The starting design is an antibody Fv directed at an HNH endonuclease, or possibly one domain of it.

Target sequence: MPPDVKFCYTCDSDEPHRPLTGKEKAWLKNRTGRRNVDEFLMCKAPSCRNVRTGFNKRPFDPVIRVPLPD

Starting design: VH: EVQLVQSGAEVKKPGASVKVSCKASGYTLTGSYIYWVRQAPGQGLEWIGEIDPENSETNFNEKFKSRATLTVDTSTSTAYLELSSLRSEDTAVYYCARPGSLDYWGQGTLVTVSS VL: DIQMTQSPSSLSASVGDRVTITCKASQNIDDELAWFQQKPGKAPKGLIYSANILASGVPSRFSGSGSGTDFTLTISSLQPEDFATYYCQQLDKKPLTFGQGTKVEIK

Co-folded model of the target and the binder:
């Protein structure tokens, strides 16, 4: 399956992205107060974890990164 | 041209602190975490932690958390690692890095801790 | 902590050889694995991320595979500039641990 390559504005490059997991979605809902976060994708570049939607490359200011779990 | 330039080598006694700088040029020190990694002579790589220059949020290797401080000065595009209560086993080359699909690494800073 | 164990610790090979290095994680890390090359006196350089994605500017003779706990770096035809130490790193959970390294030497 080809990766979902999109521009990552924090990397300043095209990078593979993935959908958020269920845990990550729950976290993002709580962090942002949004009702629906299914549209978000996480950048998979090493230690990036920035999020965007399909067409909005900068949905948050300041940026939100998916937490690196313990 | 993107570069990370680190401060020069340091010689310290046990119990002292060291502060290593990492200056970015050719880009804004934003948009990616800055890693800190060390390598003792003849040994492998050890991740110390990382800092998000956008908001100063950090992730640490718990091994270092009580002794390490990571900071960023965005006005000078410089990241810092301060390691306190130095021991001989802290002797290593310390690297800063900007991880990514194209990564950038500092040249390394040798910190020698000896009596 | 997630332990990353590389095999072998060292190997000797000739130019043109196919070289395979493995990395095993002590627990599932999905595809959150990167490979690095390091030459003596130099900083590491990223080769592969997300287990199988070639980093920018890296020659296509390098490839990565695996998911979960078992990962492989392959150099399809070893070149003189490939004699180096190789490290894997997991990026799934803190601390972002490295394998112990695999030294690839001239036979």
């Amino acid at each position: 399956m080809p990766p979902d390559v999109k521009f990552c504005y924090t990397c300043d490059s095209d990078e593979p992205h993935r959908p958020l997991t269920g845990k990550e979605k729950a976290w993002l809902k709580n962090r942002t107060g949004r009702r629906n976060v299914d549209e978000f994708l996480m950048c998979k570049a090493p230690s990036c974890r920035n999020v965007r939607t399909g067409f909005n490359k900068r949905p948050f200011d300041p940026v939100i990164r998916v937490p690196l779990p313990d | 041209e993107v570069q990370l330039v680190q401060s020069g080598a340091e010689v310290k006694k046990p119990g002292a602190s060291v502060k290593v700088s990492c200056k970015a040029s050719g880009y804004t020190l934003t948009g990616s975490y800055i890693y800190w990694v060390r390598q003792a002579p003849g040994q492998g790589l050890e991740w110390i932690g990382e800092i998000d220059p956008e908001n100063s949020e950090t992730n640490f290797n718990e091994k270092f958390k009580s002794r390490a401080t990571l900071t960023v000065d965005t006005s000078t595009s410089t990241a810092y690692l301060e390691l306190s209560s130095l021991r001989s086993e802290d002797t290593a080359v310390y690297y800063c890095a900007r991880p990514g699909s194209l990564d950038y690494w500092g040249q390394g800073t040798l910190v020698t801790v000896s009596s | 902590d997630i332990q990353m164990t590389q095999s072998p610790s060292s190997l000797s090979a000739s130019v043109g050889d196919r070289v395979t290095i493995t990395c095993k994680a002590s627990q599932n890390i999905d595809d959150e694995l990167a490979w690095f090359q390091q030459k003596p006196g130099k900083a590491p350089k990223g080769l592969i991320y997300s287990a199988n994605i070639l980093a920018s500017g890296v020659p296509s003779r390098f490839s990565g595979s695996g998911s979960g706990t078992d990962f492989t770096l392959t150099i399809s035809s070893l070149q003189p500039e490939d004699f180096a130490t190789y490290y894997c790193q997991q990026l799934d959970k803190k601390p972002l641990t490295f394998g112990q390294g695999t030294k690839v030497e001239i036979k």

Binder residues carry H: or L: for the heavy or light chain, numbered sequentially along each, while unprefixed residues are the target's. All structures and binding effects here are model predictions, and experiments might show otherwise.

The Fv surrounds the target's Pro46–Ser47 loop, with H:Tyr35 and H:Glu50 hydrogen bonding to Ser47. H:Ser101 and L:Tyr49 hydrogen bond to Glu15, H:Asp52 pairs with Arg65, acidic CDR-L1 residues meet Lys44, and CDR-L3 holds the tail from Leu68 to Asp70. Each mutant is built on and compared with the template, the best design so far.

## Mutant 1

How does the L:K94W, L:L96R mutant compare with the template in predicted affinity? It falls far short. In the template, both CDR-L3 residues rest on Leu68, and L:Lys94 also bonds to the Pro69 backbone and forms a salt bridge with Asp70. The mutant cannot be placed reliably, but losing that charge pair and putting a charge beside Leu68 are plausible costs.

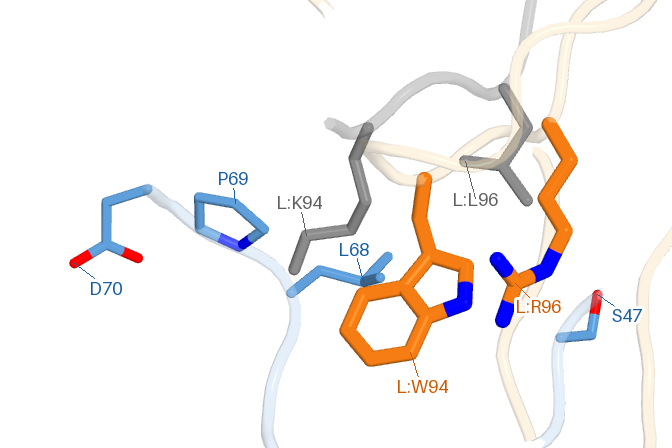
L:K94W and L:L96R near Leu68, Pro69 and Asp70, with old side chains gray, new ones orange and target residues blue. Here and below, any dashes link polar atoms that lie close in one sampled model; a bond that most other predictions lack is treated as absent in the text.

## Mutant 2

What do H:G31E and H:N59I do to predicted affinity? They lower it sharply. The template's H:Gly31 bonds to Arg65 through its backbone, and H:Asn59 lies against Leu68. The mutant's binding geometry is too uncertain to show which swap hurts.

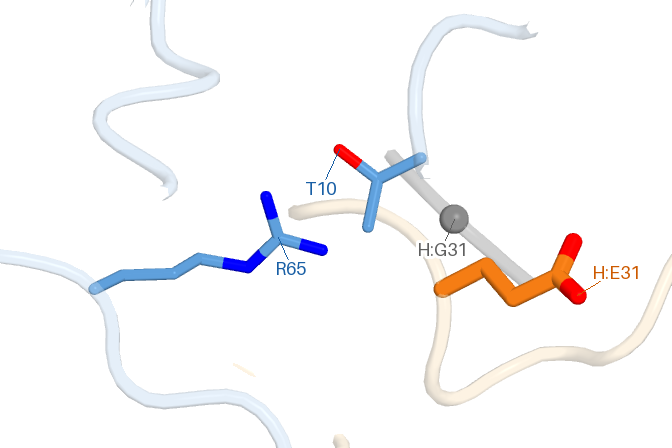
H:G31E with Thr10 and Arg65.

## Mutant 3

Are H:Y33E and L:I53Y together positive, negative or null for predicted affinity? Null, most likely, so the template stays. H:Glu33 keeps the tyrosine's contacts with Ser47 and Arg65 and adds a salt bridge to Arg49, while L:Tyr53 touches Pro16 as isoleucine does. H:Tyr35 loses its hydrogen bond to Ser47, perhaps offsetting the gain.

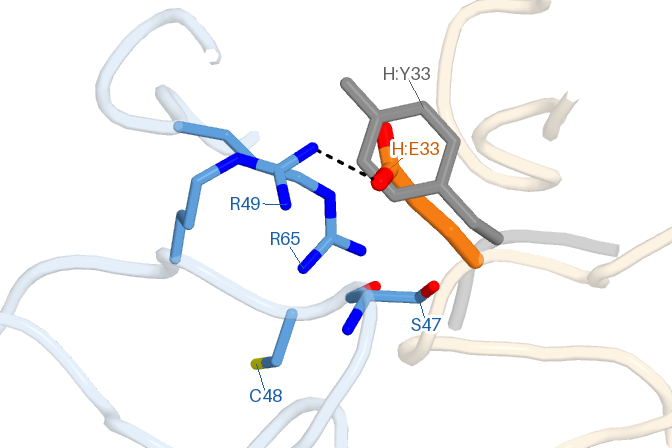
H:Y33E with Ser47, Arg49 and Arg65.

## Mutant 4

How does the H:D52Y, H:S101R mutant measure up? It outperforms the template in predicted affinity, and both swaps carry forward. H:Tyr52 gives up the salt bridge to Arg65 but still lies against it and hydrogen bonds to the Ser47 backbone. Where serine bonds to Glu15, H:Arg101 keeps a link through its own backbone and reaches the Asp14 backbone too. A long, positive side chain probably suits this acidic strand.

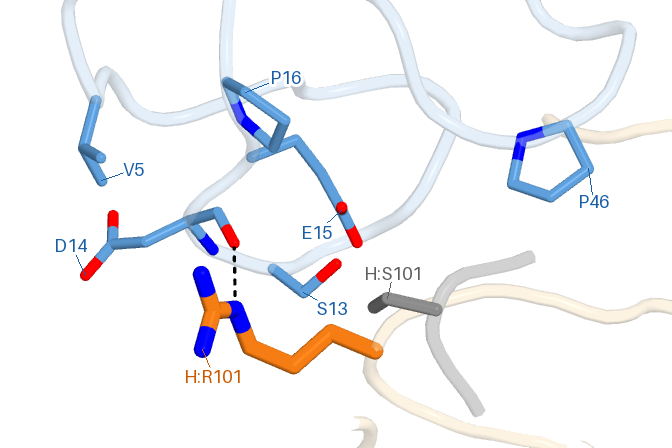
H:S101R with Ser13, Asp14 and Glu15.

## Mutant 5

What do H:Y33V and L:E32Y do to predicted affinity? They raise it, and this mutant becomes the template. H:Val33 touches only Ser47, giving up the tyrosine's contacts with Pro46 and Cys48. L:Tyr32 trades a salt bridge with Lys44 for packing against it and a hydrogen bond to Arg18. That wider reach may help, though neither swap is tested alone.

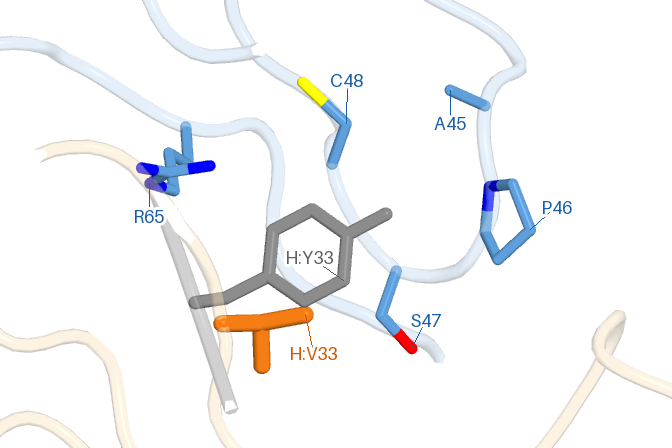
H:Y33V with Pro46, Ser47 and Cys48.

## Mutant 6

Is the pair H:Y35R and L:Y49W positive, negative or null? Strongly negative, by prediction. H:Arg35 preserves the Ser47 contacts but brings a charge into the middle of the interface. At the framework position, L:Trp49 keeps only Pro46, losing the tyrosine's hydrogen bond to Glu15 and its packing on Glu15 and Ala45. Either change could be costly.

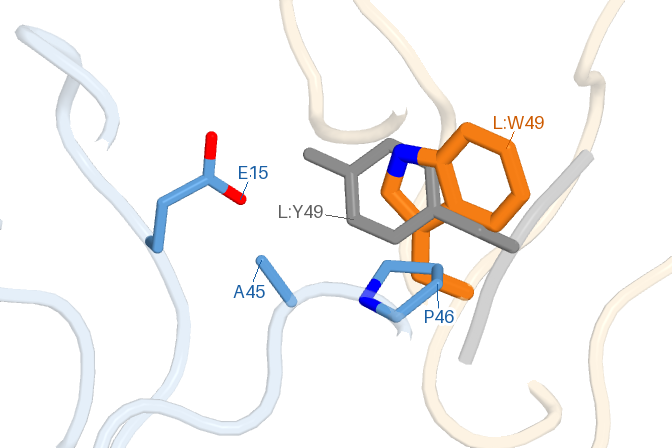
L:Y49W with Glu15, Ala45 and Pro46.

## Mutant 7

How does the H:R98S, L:Y32E mutant compare in predicted affinity? It falls short of the template. Serine seems too short to replace the hydrogen bond from H:Arg98 to the Cys11 backbone. The restored L:Glu32 only grazes Arg18 and Lys44, both engaged by the tyrosine, so opposite charge alone does not secure a contact.

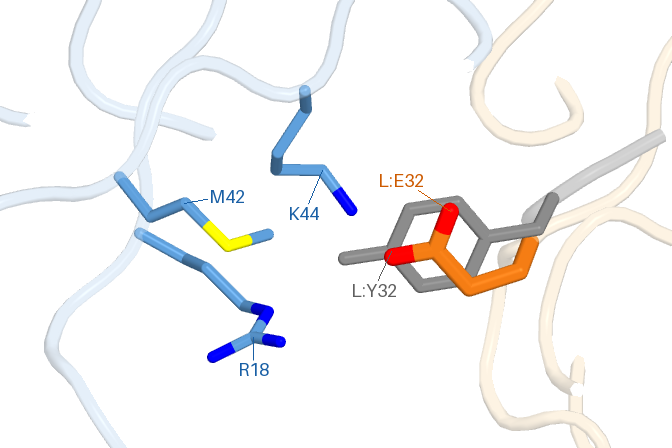
L:Y32E with Arg18, Met42 and Lys44.

## Mutant 8

What effect do L:I53V and L:L91V have on predicted affinity? They raise it, and both enter the template. L:Val91 sits against Pro46 as leucine does, L:Val53 nearly lets go of Pro16, and H:Ser32 gains a hydrogen bond to the Thr10 backbone. Smaller side chains may let the Fv settle better, but the contacts do not clearly explain the gain.

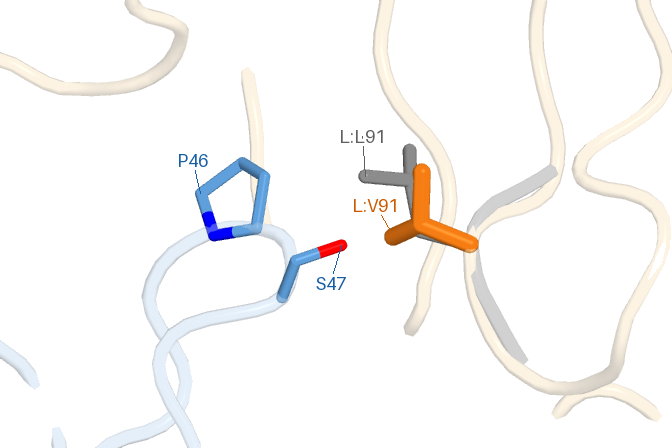
L:L91V with Pro46 and Ser47.

## Mutant 9

Do H:Y52W and L:Y49H rate as positive, negative or null for predicted affinity? Negative, most likely. H:Trp52 retains the Ser47 backbone bond and Arg65 packing, and L:His49 still bonds to Glu15, although its packing shifts from Glu15 to Pro16. Elsewhere, H:Ser32 loses its Thr10 bond and H:Tyr35 its packing on Ser47. With so much preserved, the cause is unclear.

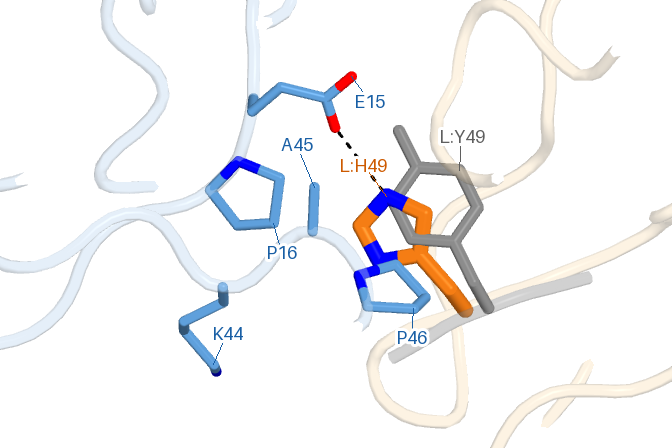
L:Y49H with Glu15, Pro16, Ala45 and Pro46.

## Mutant 10

How does the L:Y49F, L:K94R mutant compare with the template? Its predicted affinity is far lower. Lacking a hydroxyl, L:Phe49 loses the Glu15 bond and keeps only Pro46. L:Arg94 stays on Leu68 but loses the lysine's links to Pro69 and Asp70, despite having the same charge. Shape seems to matter at the tail as well.

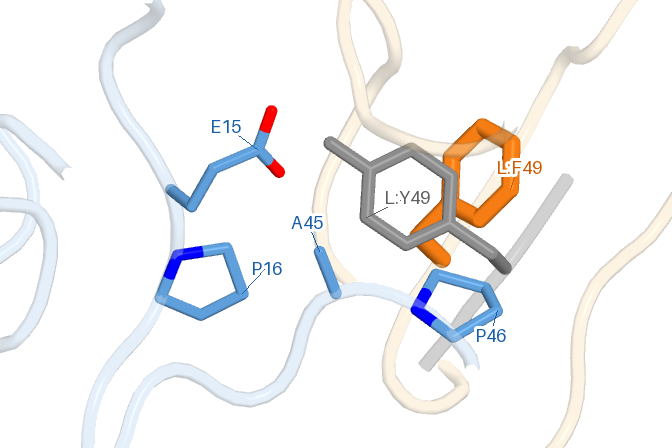
L:Y49F with Glu15, Ala45 and Pro46.

## Mutant 11

What do H:G31D and H:S32R do to predicted affinity? They lower it. H:Asp31 keeps glycine's backbone bond to Arg65 without adding a salt bridge. H:Arg32 bonds to the backbone of Cys11 instead of Thr10, apparently displacing H:Arg98. Both H:Pro99 and L:Val91 lose contact with Pro46.

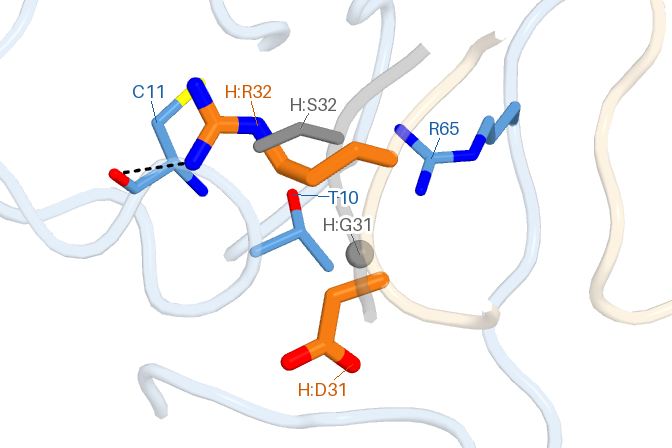
H:S32R and H:G31D with Thr10, Cys11 and Arg65.

## Mutant 12

Are H:S32A and H:E50R positive, negative or null for predicted affinity? Negative, most likely. H:Ala32 lacks serine's hydroxyl but still reaches Thr10, backbone to backbone. H:Arg50 loses the glutamate's hydrogen bond to Ser47 and finds no lasting partner, making it the likelier cause.

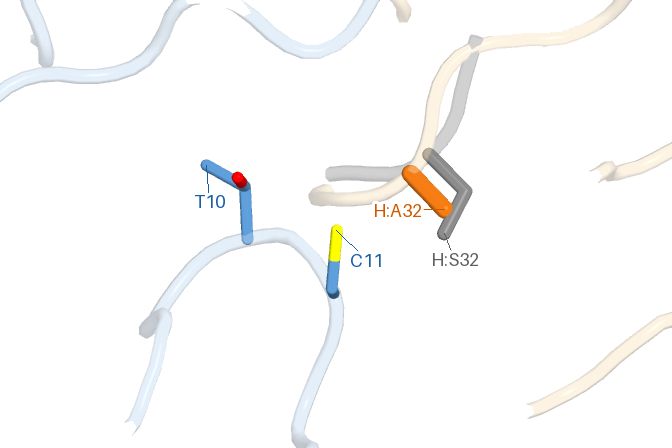
H:S32A with Thr10 and Cys11.

## Mutant 13

How does the H:R101E, L:Y49F mutant fare? It falls short of the template in predicted affinity. The template's H:Arg101 bonds to the Asp14 backbone and by now forms a salt bridge with Glu15, whereas H:Glu101 sets a like charge beside Glu15. L:Phe49 packs on Pro16, Ala45 and Pro46 but cannot bond to Glu15, so both swaps probably weaken the hold on that residue.

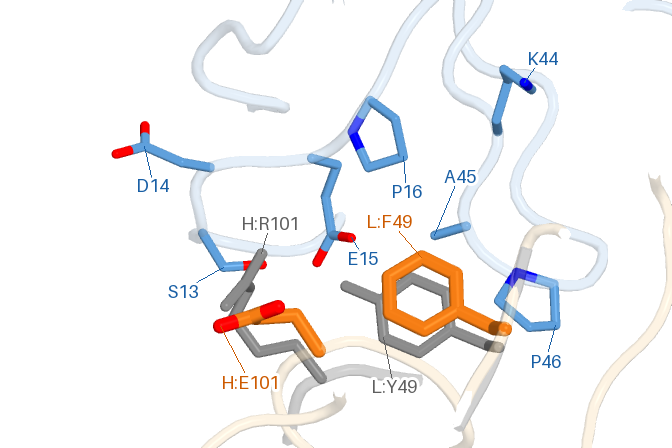
L:Y49F and H:R101E with Asp14, Glu15 and Pro46.

## Mutant 14

What do H:E50G and H:R101T do to predicted affinity? They lower it greatly. H:Gly50 has no side chain to bond with Ser47, and H:Tyr35 loses Ser47 too. H:Thr101 hydrogen bonds to Glu15 but gives up the salt bridge and the Asp14 bond, while L:Tyr49 loses its Glu15 bond. Loosening Ser47 and Glu15 together may explain the large drop.

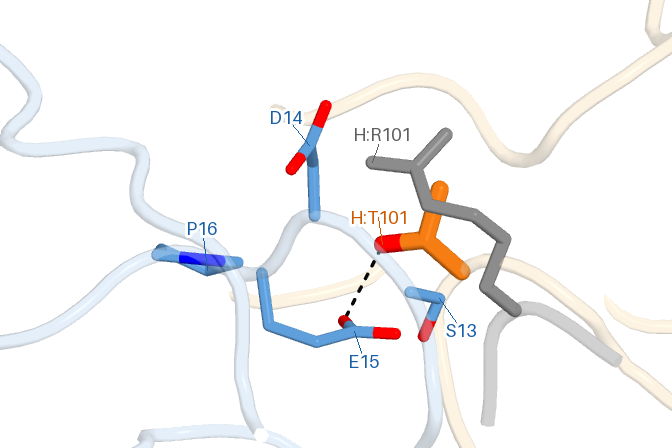
H:R101T with Ser13, Asp14 and Glu15.

## Mutant 15

Is the pair H:Y52S and L:V53T positive, negative or null for predicted affinity? Negative, most likely. H:Ser52 hydrogen bonds to Arg65 but loses the ring's packing there and its reach to the Ser47 backbone. L:Thr53, like valine, hardly meets Pro16, so the heavy-chain swap is the likelier cause.

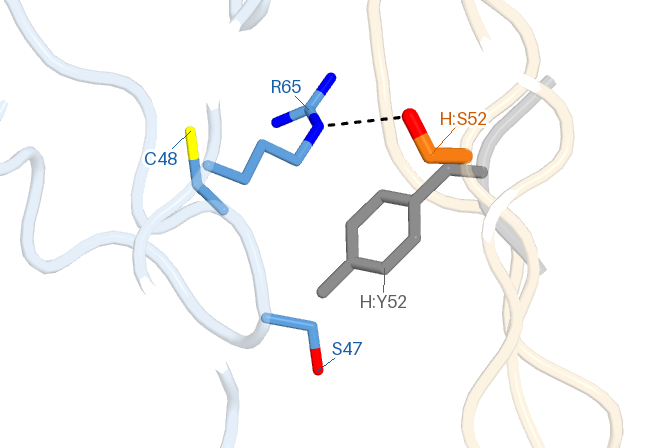
H:Y52S with Ser47, Cys48 and Arg65.

## The resulting design

The best design is mutant 8, which carries H:Y33V, H:D52Y, H:S101R, L:E32Y, L:I53V and L:L91V. Its interface is modelled with confidence, and it is predicted to bind far better than the start.

Its sequence: VH: EVQLVQSGAEVKKPGASVKVSCKASGYTLTGSVIYWVRQAPGQGLEWIGEIYPENSETNFNEKFKSRATLTVDTSTSTAYLELSSLRSEDTAVYYCARPGRLDYWGQGTLVTVSS VL: DIQMTQSPSSLSASVGDRVTITCKASQNIDDYLAWFQQKPGKAPKGLIYSANVLASGVPSRFSGSGSGTDFTLTISSLQPEDFATYYCQQVDKKPLTFGQGTKVEIK

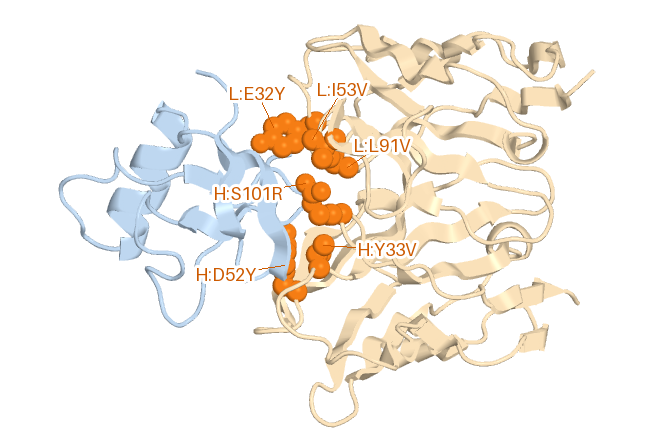
The whole final complex, with the target pale blue, the binder pale orange and side chains that differ from the start as orange spheres.

Because the swaps come in pairs, preferences at single positions are inferences. Around Pro46 and Ser47, the predictions favor hydrogen bonds from H:Tyr35, H:Glu50 and H:Tyr52, with compact valines at H:33 and L:91. At Asp14 and Glu15, they favor the positive charge of H:Arg101 and the hydroxyl-bearing ring of L:Tyr49. At the edges, they favor L:Tyr32 spanning Arg18 and Lys44, H:Ser32 and H:Arg98 on the Thr10–Cys11 backbone, and L:Lys94 and L:Leu96 along the tail.

They weigh against an acid facing Glu15, arginine at H:32, H:35 or H:50, and replacing L:Tyr49 or L:Lys94, even with close chemical relatives.